Side chains at the interface of a minibinder and a bacteriophage protein

The target was a bacteriophage protein from Enterobacterales, possibly a single domain of it, with this sequence: MNEQFYSLPLVASVPDQDMTVGFDGNFFSVRVFFSTTTHLWWLELSSVDMAVTLSQIVLRPNVMHGLSGKVPGYAGSASIGMVTRRSGAVYGSIDAFAGDFGLFIADTVTV

Its binding site consisted of β-strands and neighbouring loops. The starting minibinder was 71 residues long: SPRFEIALEDGPDGRPKLIVVVWNDLESIGKAIEVLEEALRNEDDDDRRALIRQVLTVLRAMYARVAAEQQ

Structure prediction before any mutation:
């Protein structure tokens, strides 16, 4: 069983950013934002034109979310989520992605 | 300065995988298009070429949409 991780390079300390991601011929918009009220990070998946919201996910450390059923036309095993990069990582901070965590797509294939 | 990441590599199943992350501004999209056009000129594998073309079609549509929104 092999796992491949693809880093989505967020801009450090930016509390709301969005980008277009193409993976396995499937394109979607990813928005990552921090709520200063709840101290939670959110992941929002949208159509490429951002007209249709596909999924809104609370990001939690080391919890991966399958893309199948969220990204139209994608039937594979890839998932997206935040992953701890170092011990002592602080989740409830605007700076969480400045070194403590990374956002990754993980693709798993049984060979 | 433009922000994007492009990776073309073989996946665990031996099939080519192309991942593209691009910020939604004209400079970033335009530069990503330029990089992929160069990659297409240098790529000999039919499957990899097909993936690059598919991505270019989407990026060009993105470019046109973003340009229209700024008018």
């Amino acid at each position: 069983m092999n796992e491949q991780f693809y880093s989505l390079p967020l801009v450090a300390s930016v509390p709301d950013q969005d980008m277009t991601v193409g993976f396995d011929g499937n394109f979607f918009s990813v928005r990552v934002f921090f709520s200063t009220t709840t101290h939670l990070w959110w992941l929002e998946l949208s159509s490429v034109d951002m007209a249709v919201t596909l999924s809104q996910i609370v990001l939690r450390p080391n919890v991966m979310h399958g893309l199948s059923g969220k990204v139209p036309g994608y039937a594979g095993s890839a998932s997206i989520g935040m992953v701890t990069r170092r011990s002592g990582a602080v989740y409830g901070s605007i700076d969480a992605f400045a070194g403590d965590f990374g956002l990754f797509i993980a693709d798993t294939v049984t060979v | 300065s433009p922000r994007f990441e492009i990776a073309l590599e073989d996946g665990p199943d031996g099939r080519p995988k192309l991942i593209v992350v691009v910020w939604n501004d004209l400079e970033s999209i335009g530069k990503a298009i330029e990089v992929l056009e160069e990659a297409l000129r240098n790529e000999d594998d039919d499957d990899r070429r097909a993936l690059i073309r598919q991505v270019l079609t989407v990026l060009r549509a993105m470019y046109a949409r973003v340009a229209a929104e700024q008018q």

The binder's second strand paired with the target backbone at Thr20 and Gly22. Its first strand ran past target Tyr6 and Pro9, and its second helix lay over target Phe27. All structures and binding effects described here were computed, and none was measured in an experiment. Each design was made from the best so far, the incumbent, and compared with it.

The first design combined p.Trp23Val, on the second strand, with p.Asn24Ile, in the following loop. The tryptophan had rested against target Pro9 and Met19, and the asparagine had hydrogen-bonded to target Asp18 and Thr20. Predicted affinity held level, and the start remained the incumbent. Val23 kept the Met19 contact, Ile24 made a backbone hydrogen bond to Asp18, and binder Val21 reached target Leu8 and Pro9, perhaps offsetting the losses.

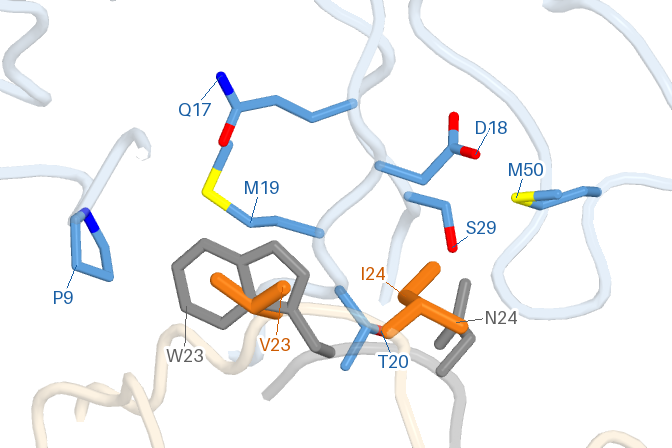
Substitutions p.Trp23Val and p.Asn24Ile near target Pro9, Asp18, Met19 and Thr20, with old side chains gray, new ones orange and target residues blue. Throughout, dashed lines are the polar contacts of just the one model drawn; some don't hold up in repeat predictions, and the text doesn't count them.

Next came p.Arg65Lys, on the second helix, where arginine had touched target Asp49 and hydrogen-bonded to the backbone of target Val48. There was no real change in predicted affinity. Lysine kept the positive charge but only grazed Asp49, suggesting that the hydrogen bond contributed little.

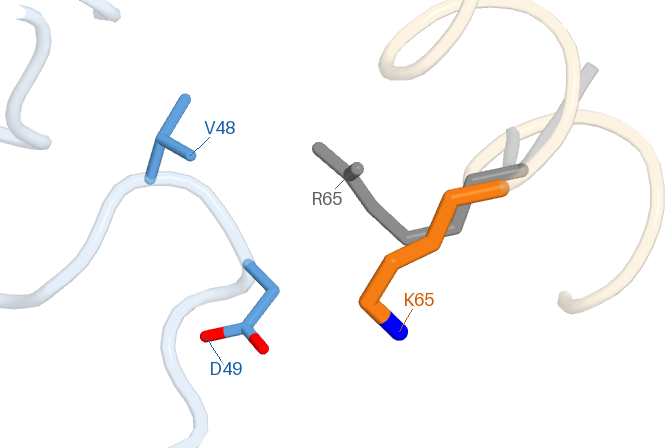
Substitution p.Arg65Lys beside target Val48 and Asp49.

Another design paired p.Arg65Lys with p.Pro12Val, replacing a loop proline that lay against target Asn2, Gln4 and Val109. Predicted affinity stayed where it was. Valine kept those neighbours and added a hydrogen bond from its backbone to Gln4, with no evident net benefit, while Lys65 again skimmed target Asp49.

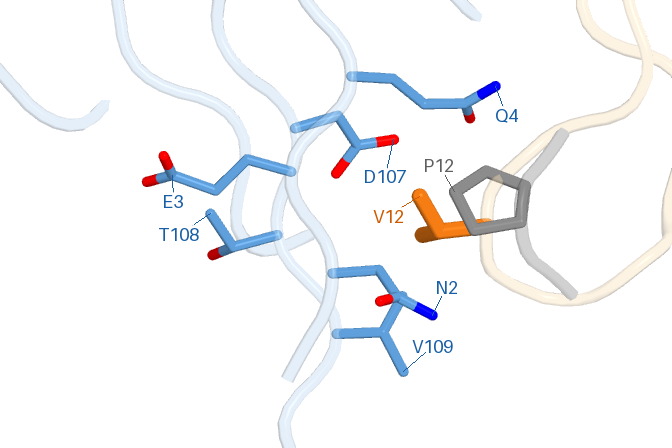
Substitution p.Pro12Val near target Asn2, Gln4 and Val109.

The substitutions p.Asp10Ser and p.Leu18Ile altered the first and second strands. The aspartate had merely brushed target Gln4, and the leucine target Gly22, Phe23 and Asp24. The pair left predicted affinity essentially unchanged. Ser10 found no lasting partner, and Ile18 bonded to Asp24 backbone to backbone, so neither side chain appeared central to the interface.

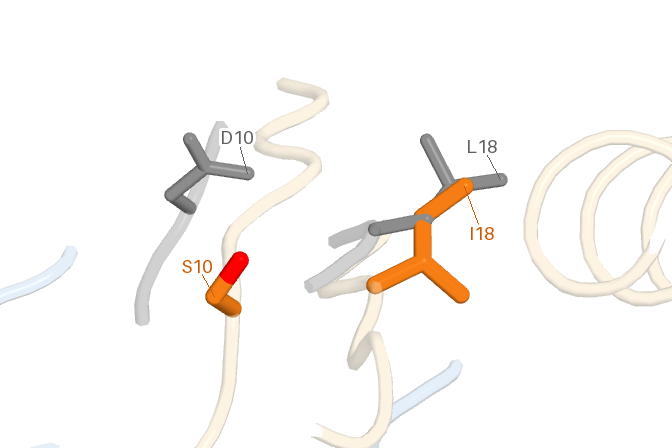
Substitutions p.Asp10Ser and p.Leu18Ile, with no target residue close enough to be drawn.

On the first strand, p.Arg3Met replaced an arginine that hydrogen-bonded to the backbone of target Pro9 and leaned on target Val11. Predicted affinity was about the same. Methionine lost that bond and scarcely reached Val11, while binder Val21 gained contact with Pro9. The arginine's bond may have been worth little, as is common where water competes for the same groups.

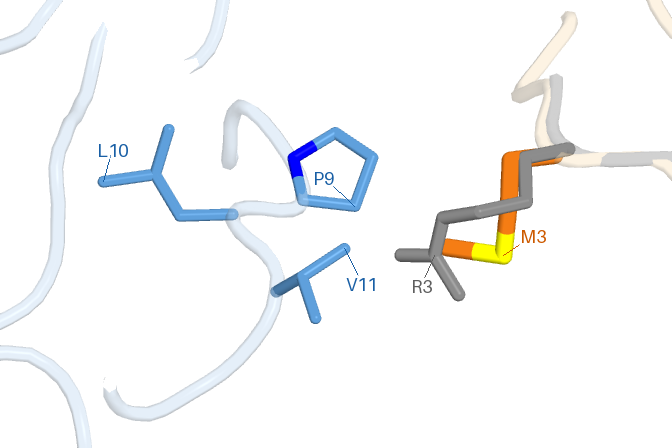
Substitution p.Arg3Met beside target Pro9, Leu10 and Val11.

Further along that strand, p.Glu9Ala shortened a side chain that had lain against target Tyr6. This made no appreciable difference to predicted affinity. Ala9 touched target Val109, binder Ala7 took over at Tyr6, and the backbone of binder Gly11 bonded to target Thr110. The contacts seemed to have been redistributed without net gain.

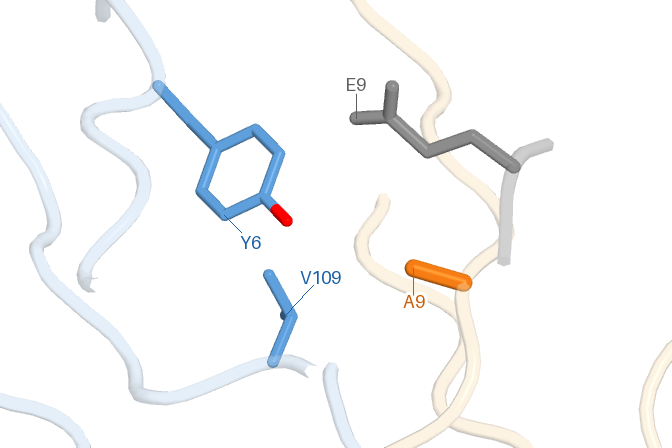
Substitution p.Glu9Ala with target Tyr6 and Val109.

The next design carried p.Asn24Met alone, removing the amide that hydrogen-bonded to target Asp18 and Thr20. Predicted affinity fell. The binder could not be placed reliably on the target, so there were no new contacts to interpret. Losing the polar bonds may have mattered, but that could not be the whole explanation, since isoleucine had been tolerated here alongside p.Trp23Val.

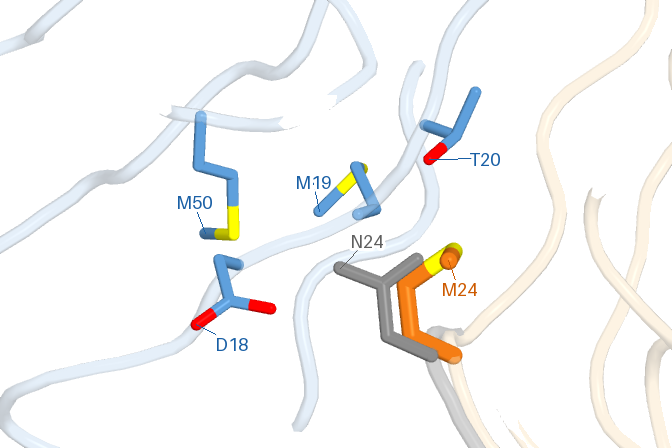
Substitution p.Asn24Met near target Asp18, Met19, Thr20 and Met50.

On the second helix, p.Val55Ile added a carbon to a side chain resting against target Phe27. The result was a fall in predicted affinity, and the start stayed the incumbent. The bound arrangement was too uncertain to read. Crowding against the ring was one possible cause, because a branched side chain on a helix has few ways to turn aside.

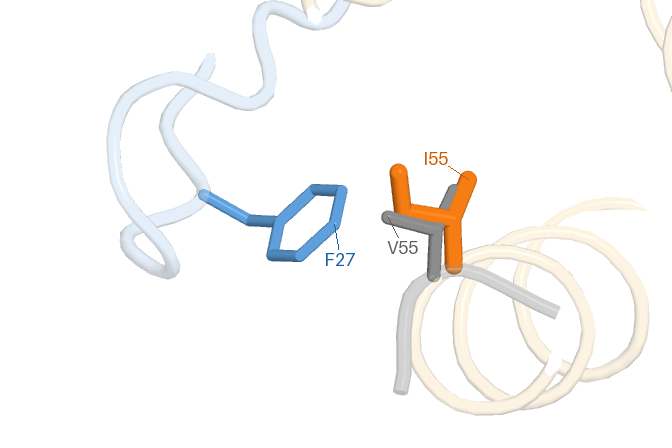
Substitution p.Val55Ile beside target Phe27.

Then p.Glu9Leu and p.Pro12Leu were made together, where glutamate had touched target Tyr6 and proline target Asn2, Gln4 and Val109. Predicted affinity neither rose nor fell appreciably. The leucines kept those partners, and Leu12 also reached target Thr108. Extra hydrophobic surface apparently earned little in this region.

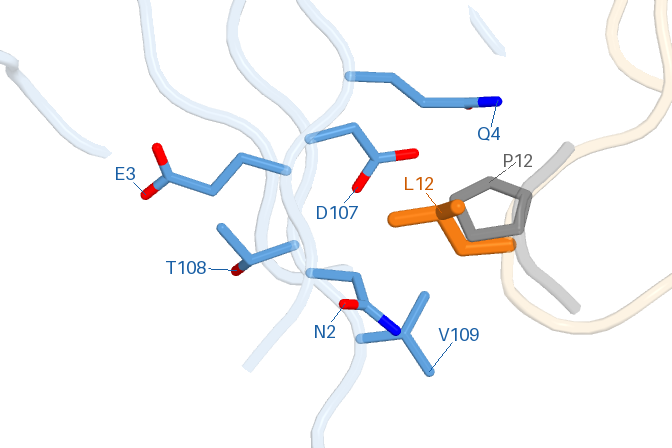
Substitution p.Pro12Leu near target Asn2, Gln4, Thr108 and Val109.

On the second strand, p.Ile19Phe replaced an isoleucine that sat against target Tyr6 and Phe23. Predicted affinity rose sharply, and this design became the incumbent. Phe19 lay along target Tyr6, Ser7 and Leu8, while binder Val21 gained contact with target Leu8 and Pro9. The broad, flat ring probably filled this largely nonpolar patch more completely than isoleucine had, shielding more of it from water. Because the substitution came alone, the gain could be assigned to it.

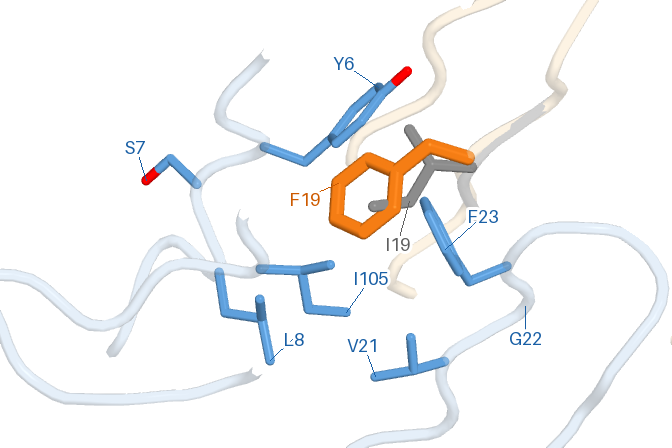
Substitution p.Ile19Phe among target Tyr6, Ser7, Leu8 and Phe23.

With Phe19 in place, p.Val55Ala trimmed the helix valine that touched target Phe27. Predicted affinity rose, and the alanine was carried forward. Ala55 still met the ring, binder Gln54 now touched target Gly25, and binder Leu18 formed a backbone hydrogen bond with target Asp24, although binder Val21 lost target Leu8. Together with the isoleucine result, this suggested that a small residue let the helix settle more comfortably. Alanine's preference for helices may also have helped.

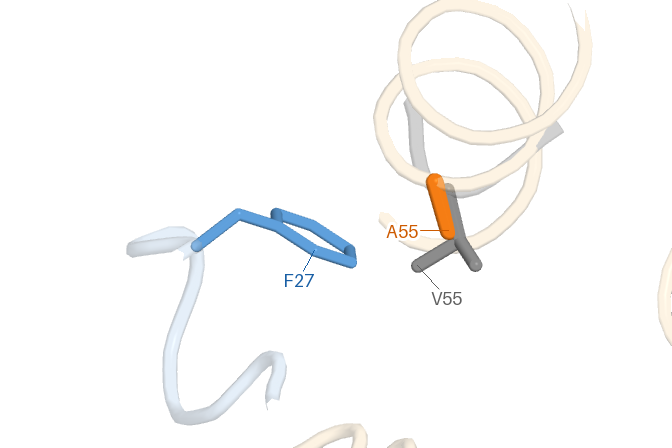
Substitution p.Val55Ala beside target Phe27.

The following design joined p.Glu9Asn to p.Val20Tyr. In the incumbent, the glutamate hydrogen-bonded to target Gln4, while the valine, on the second strand, touched target Phe27 and paired with the backbone of target Gly22. A rise in predicted affinity made this the new incumbent. Asn9 had no persistent contact, whereas Tyr20 kept the backbone bond and lay over target Val21 and Gly22. Binder Val21 gained target Leu8 and Val21, and binder Trp23 reached target Leu10. Glycine leaves room for an aromatic ring from a neighbouring strand, which offered a plausible reason, but neither substitution was tested alone.

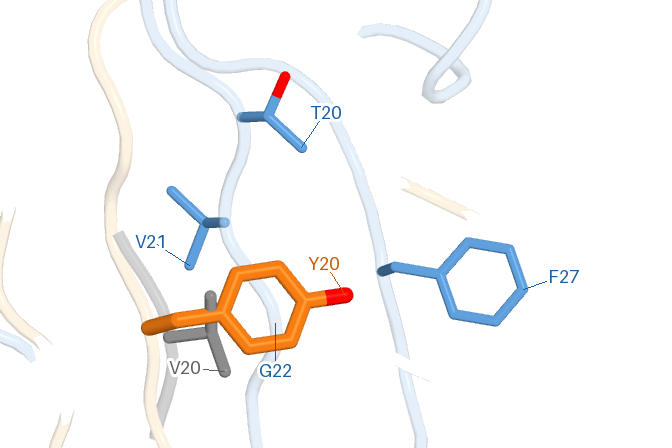
Substitution p.Val20Tyr near target Thr20, Val21, Gly22 and Phe27.

Back on the second helix, p.Val58Lys put a long, charged side chain where valine had met target Phe27. Predicted affinity fell, and the valine stayed. Lysine still touched the ring, but binder Tyr20 lost target Val21, binder Val21 lost target Leu8, and binder Trp23 lost a hydrogen bond to target Gln17. Its length or charge may have disturbed the seating of the second strand.

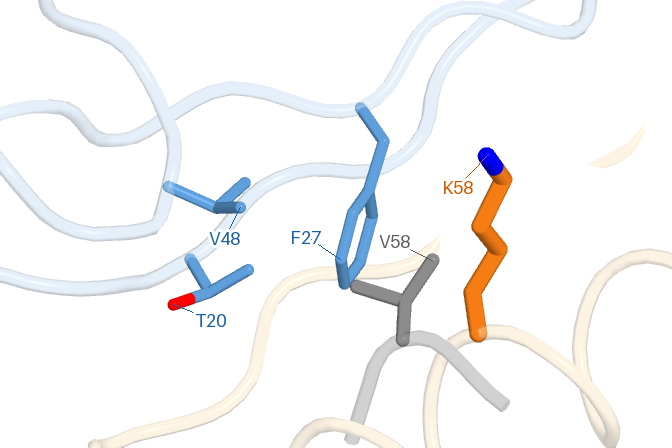
Substitution p.Val58Lys near target Thr20, Phe27 and Val48.

The substitutions p.Val21Gly and p.Asn24Lys came as a pair. The binder's valine had touched target Leu8, Met19 and Val21, and its asparagine had hydrogen-bonded to target Asp18 and Thr20. Predicted affinity was little changed, so the incumbent stood. Gly21 made only glancing contacts, and binder Trp23 lost target Pro9, Leu10 and Gln17. Lys24 kept a backbone bond to target Asp18, stretched along Met19 and Thr20, and hydrogen-bonded to target Ser29. Gains there might have balanced the losses, though the effects could not be separated.

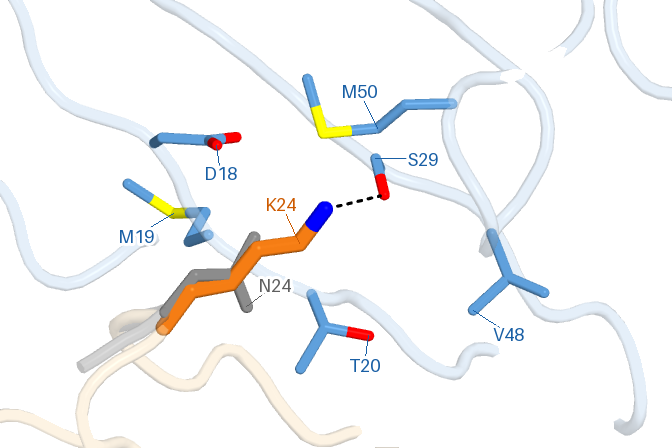
Substitution p.Asn24Lys near target Asp18, Met19, Thr20 and Ser29.

Another design combined p.Tyr20Asn with p.Met62Thr. The tyrosine had covered target Val21 and Gly22, and the methionine, on the second helix, had touched target Val48. Predicted affinity held steady, and neither was kept. Asn20 preserved the backbone bond to Gly22, and Thr62 only brushed target Thr20 and Val48. New helix contacts with target Gly25, Phe27 and Met50 may have compensated. In this combination, at least, the tyrosine ring was dispensable.

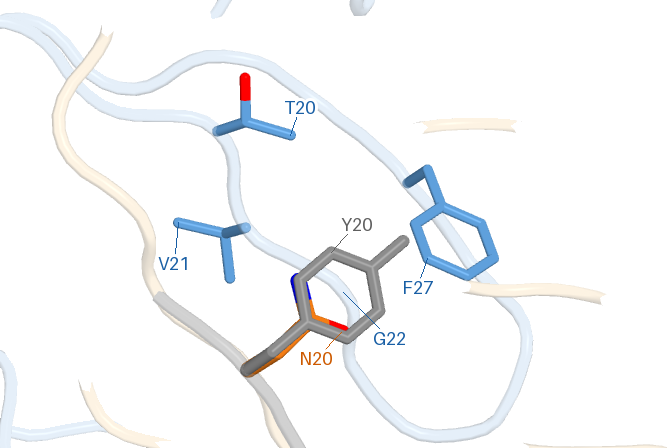
Substitution p.Tyr20Asn near target Thr20, Val21, Gly22 and Phe27.

With p.Val58Phe, an aromatic ring replaced the helix valine beside target Phe27. Predicted affinity went down. Phe58 reached target Thr20 and Val48 as well as Phe27, yet the binder's second strand lost the same contacts as it had with Lys58. That two chemically different residues had the same effect pointed to size as the likely problem.

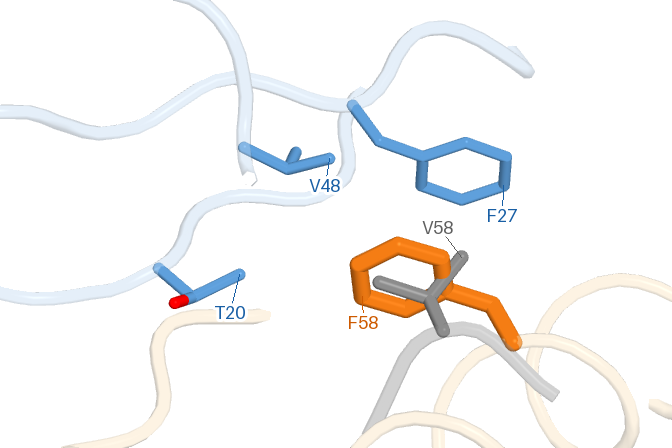
Substitution p.Val58Phe near target Thr20, Phe27 and Val48.

On the first strand, p.Glu5Trp replaced a glutamate that lay against target Pro9. Predicted affinity remained near that of the incumbent, which was retained. Although aromatic rings often stack on proline, this tryptophan made no consistent contact with the target, so its added surface presumably went unused.

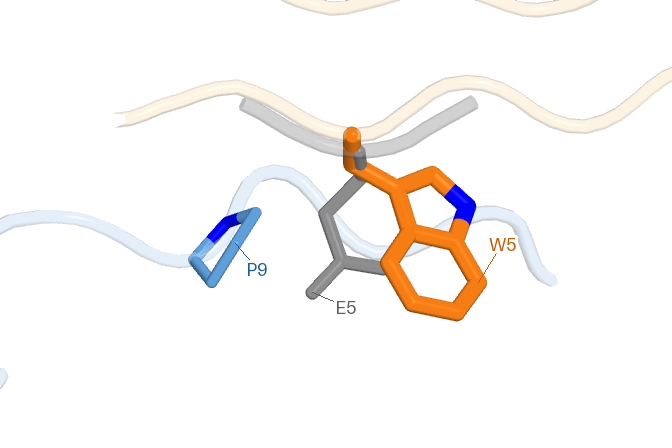
Substitution p.Glu5Trp beside target Pro9.

The substitution p.Phe19Val put a small, branched side chain where the binder's ring had met target Tyr6 and Phe23. Predicted affinity fell steeply. Valine touched both of those residues, and binder Lys17 even gained a salt bridge to target Asp107, so the identity of the partners did not explain the loss. As with isoleucine, the likely shortcoming was that a smaller side chain could reach the patch without filling it.

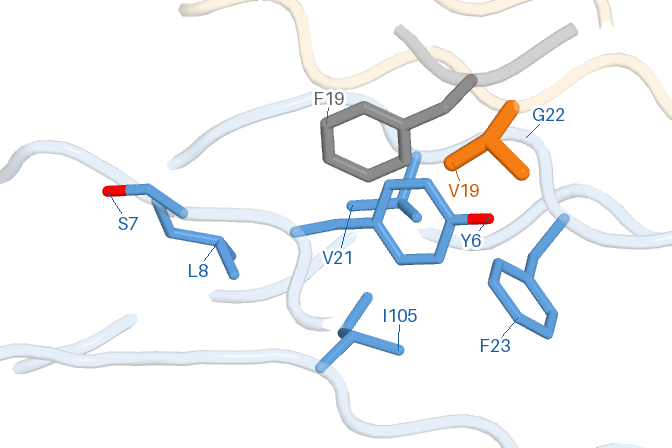
Substitution p.Phe19Val among target Tyr6, Leu8, Phe23 and Ile105.

The best design overall carried p.Glu9Asn, p.Ile19Phe, p.Val20Tyr and p.Val55Ala, and its predicted affinity stood far above that of the start. Its interface was modelled with confidence, and its sequence was: SPRFEIALNDGPDGRPKLFYVVWNDLESIGKAIEVLEEALRNEDDDDRRALIRQALTVLRAMYARVAAEQQ

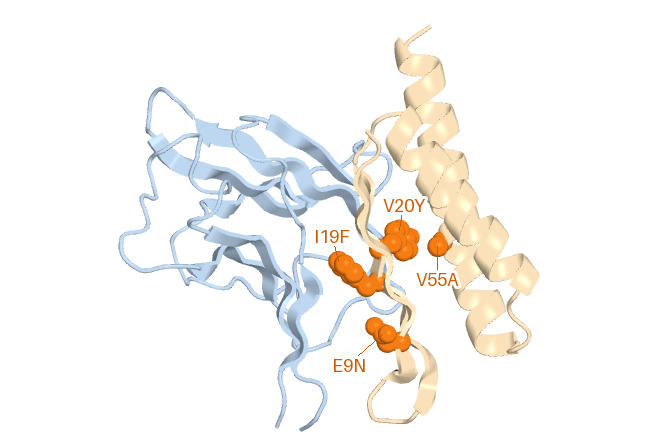
The whole final complex, with the target pale blue, the binder pale orange and side chains that differ from the start as orange spheres.

The predictions favored a binder strand paired with the target backbone at Thr20 and Gly22, carrying phenylalanine at binder position 19 against target Tyr6 and Phe23. Smaller aliphatic residues there did much worse. On the helix facing target Phe27, they favored compact nonpolar side chains, alanine at binder position 55 and valine at 58, and disfavored added bulk at either.

Elsewhere on the binder, Tyr20 and Asn9 were favored as a pair, with their separate contributions unresolved. Asn24 suited target Asp18 and Thr20; methionine was the residue to avoid there, while isoleucine and lysine were tolerated in combination with other substitutions. The remaining changes at binder positions 3, 5, 9, 10, 12 and 65 offered little. Above all, the predictions favored filling the patch beside target Tyr6 with a ring while leaving room around target Phe27.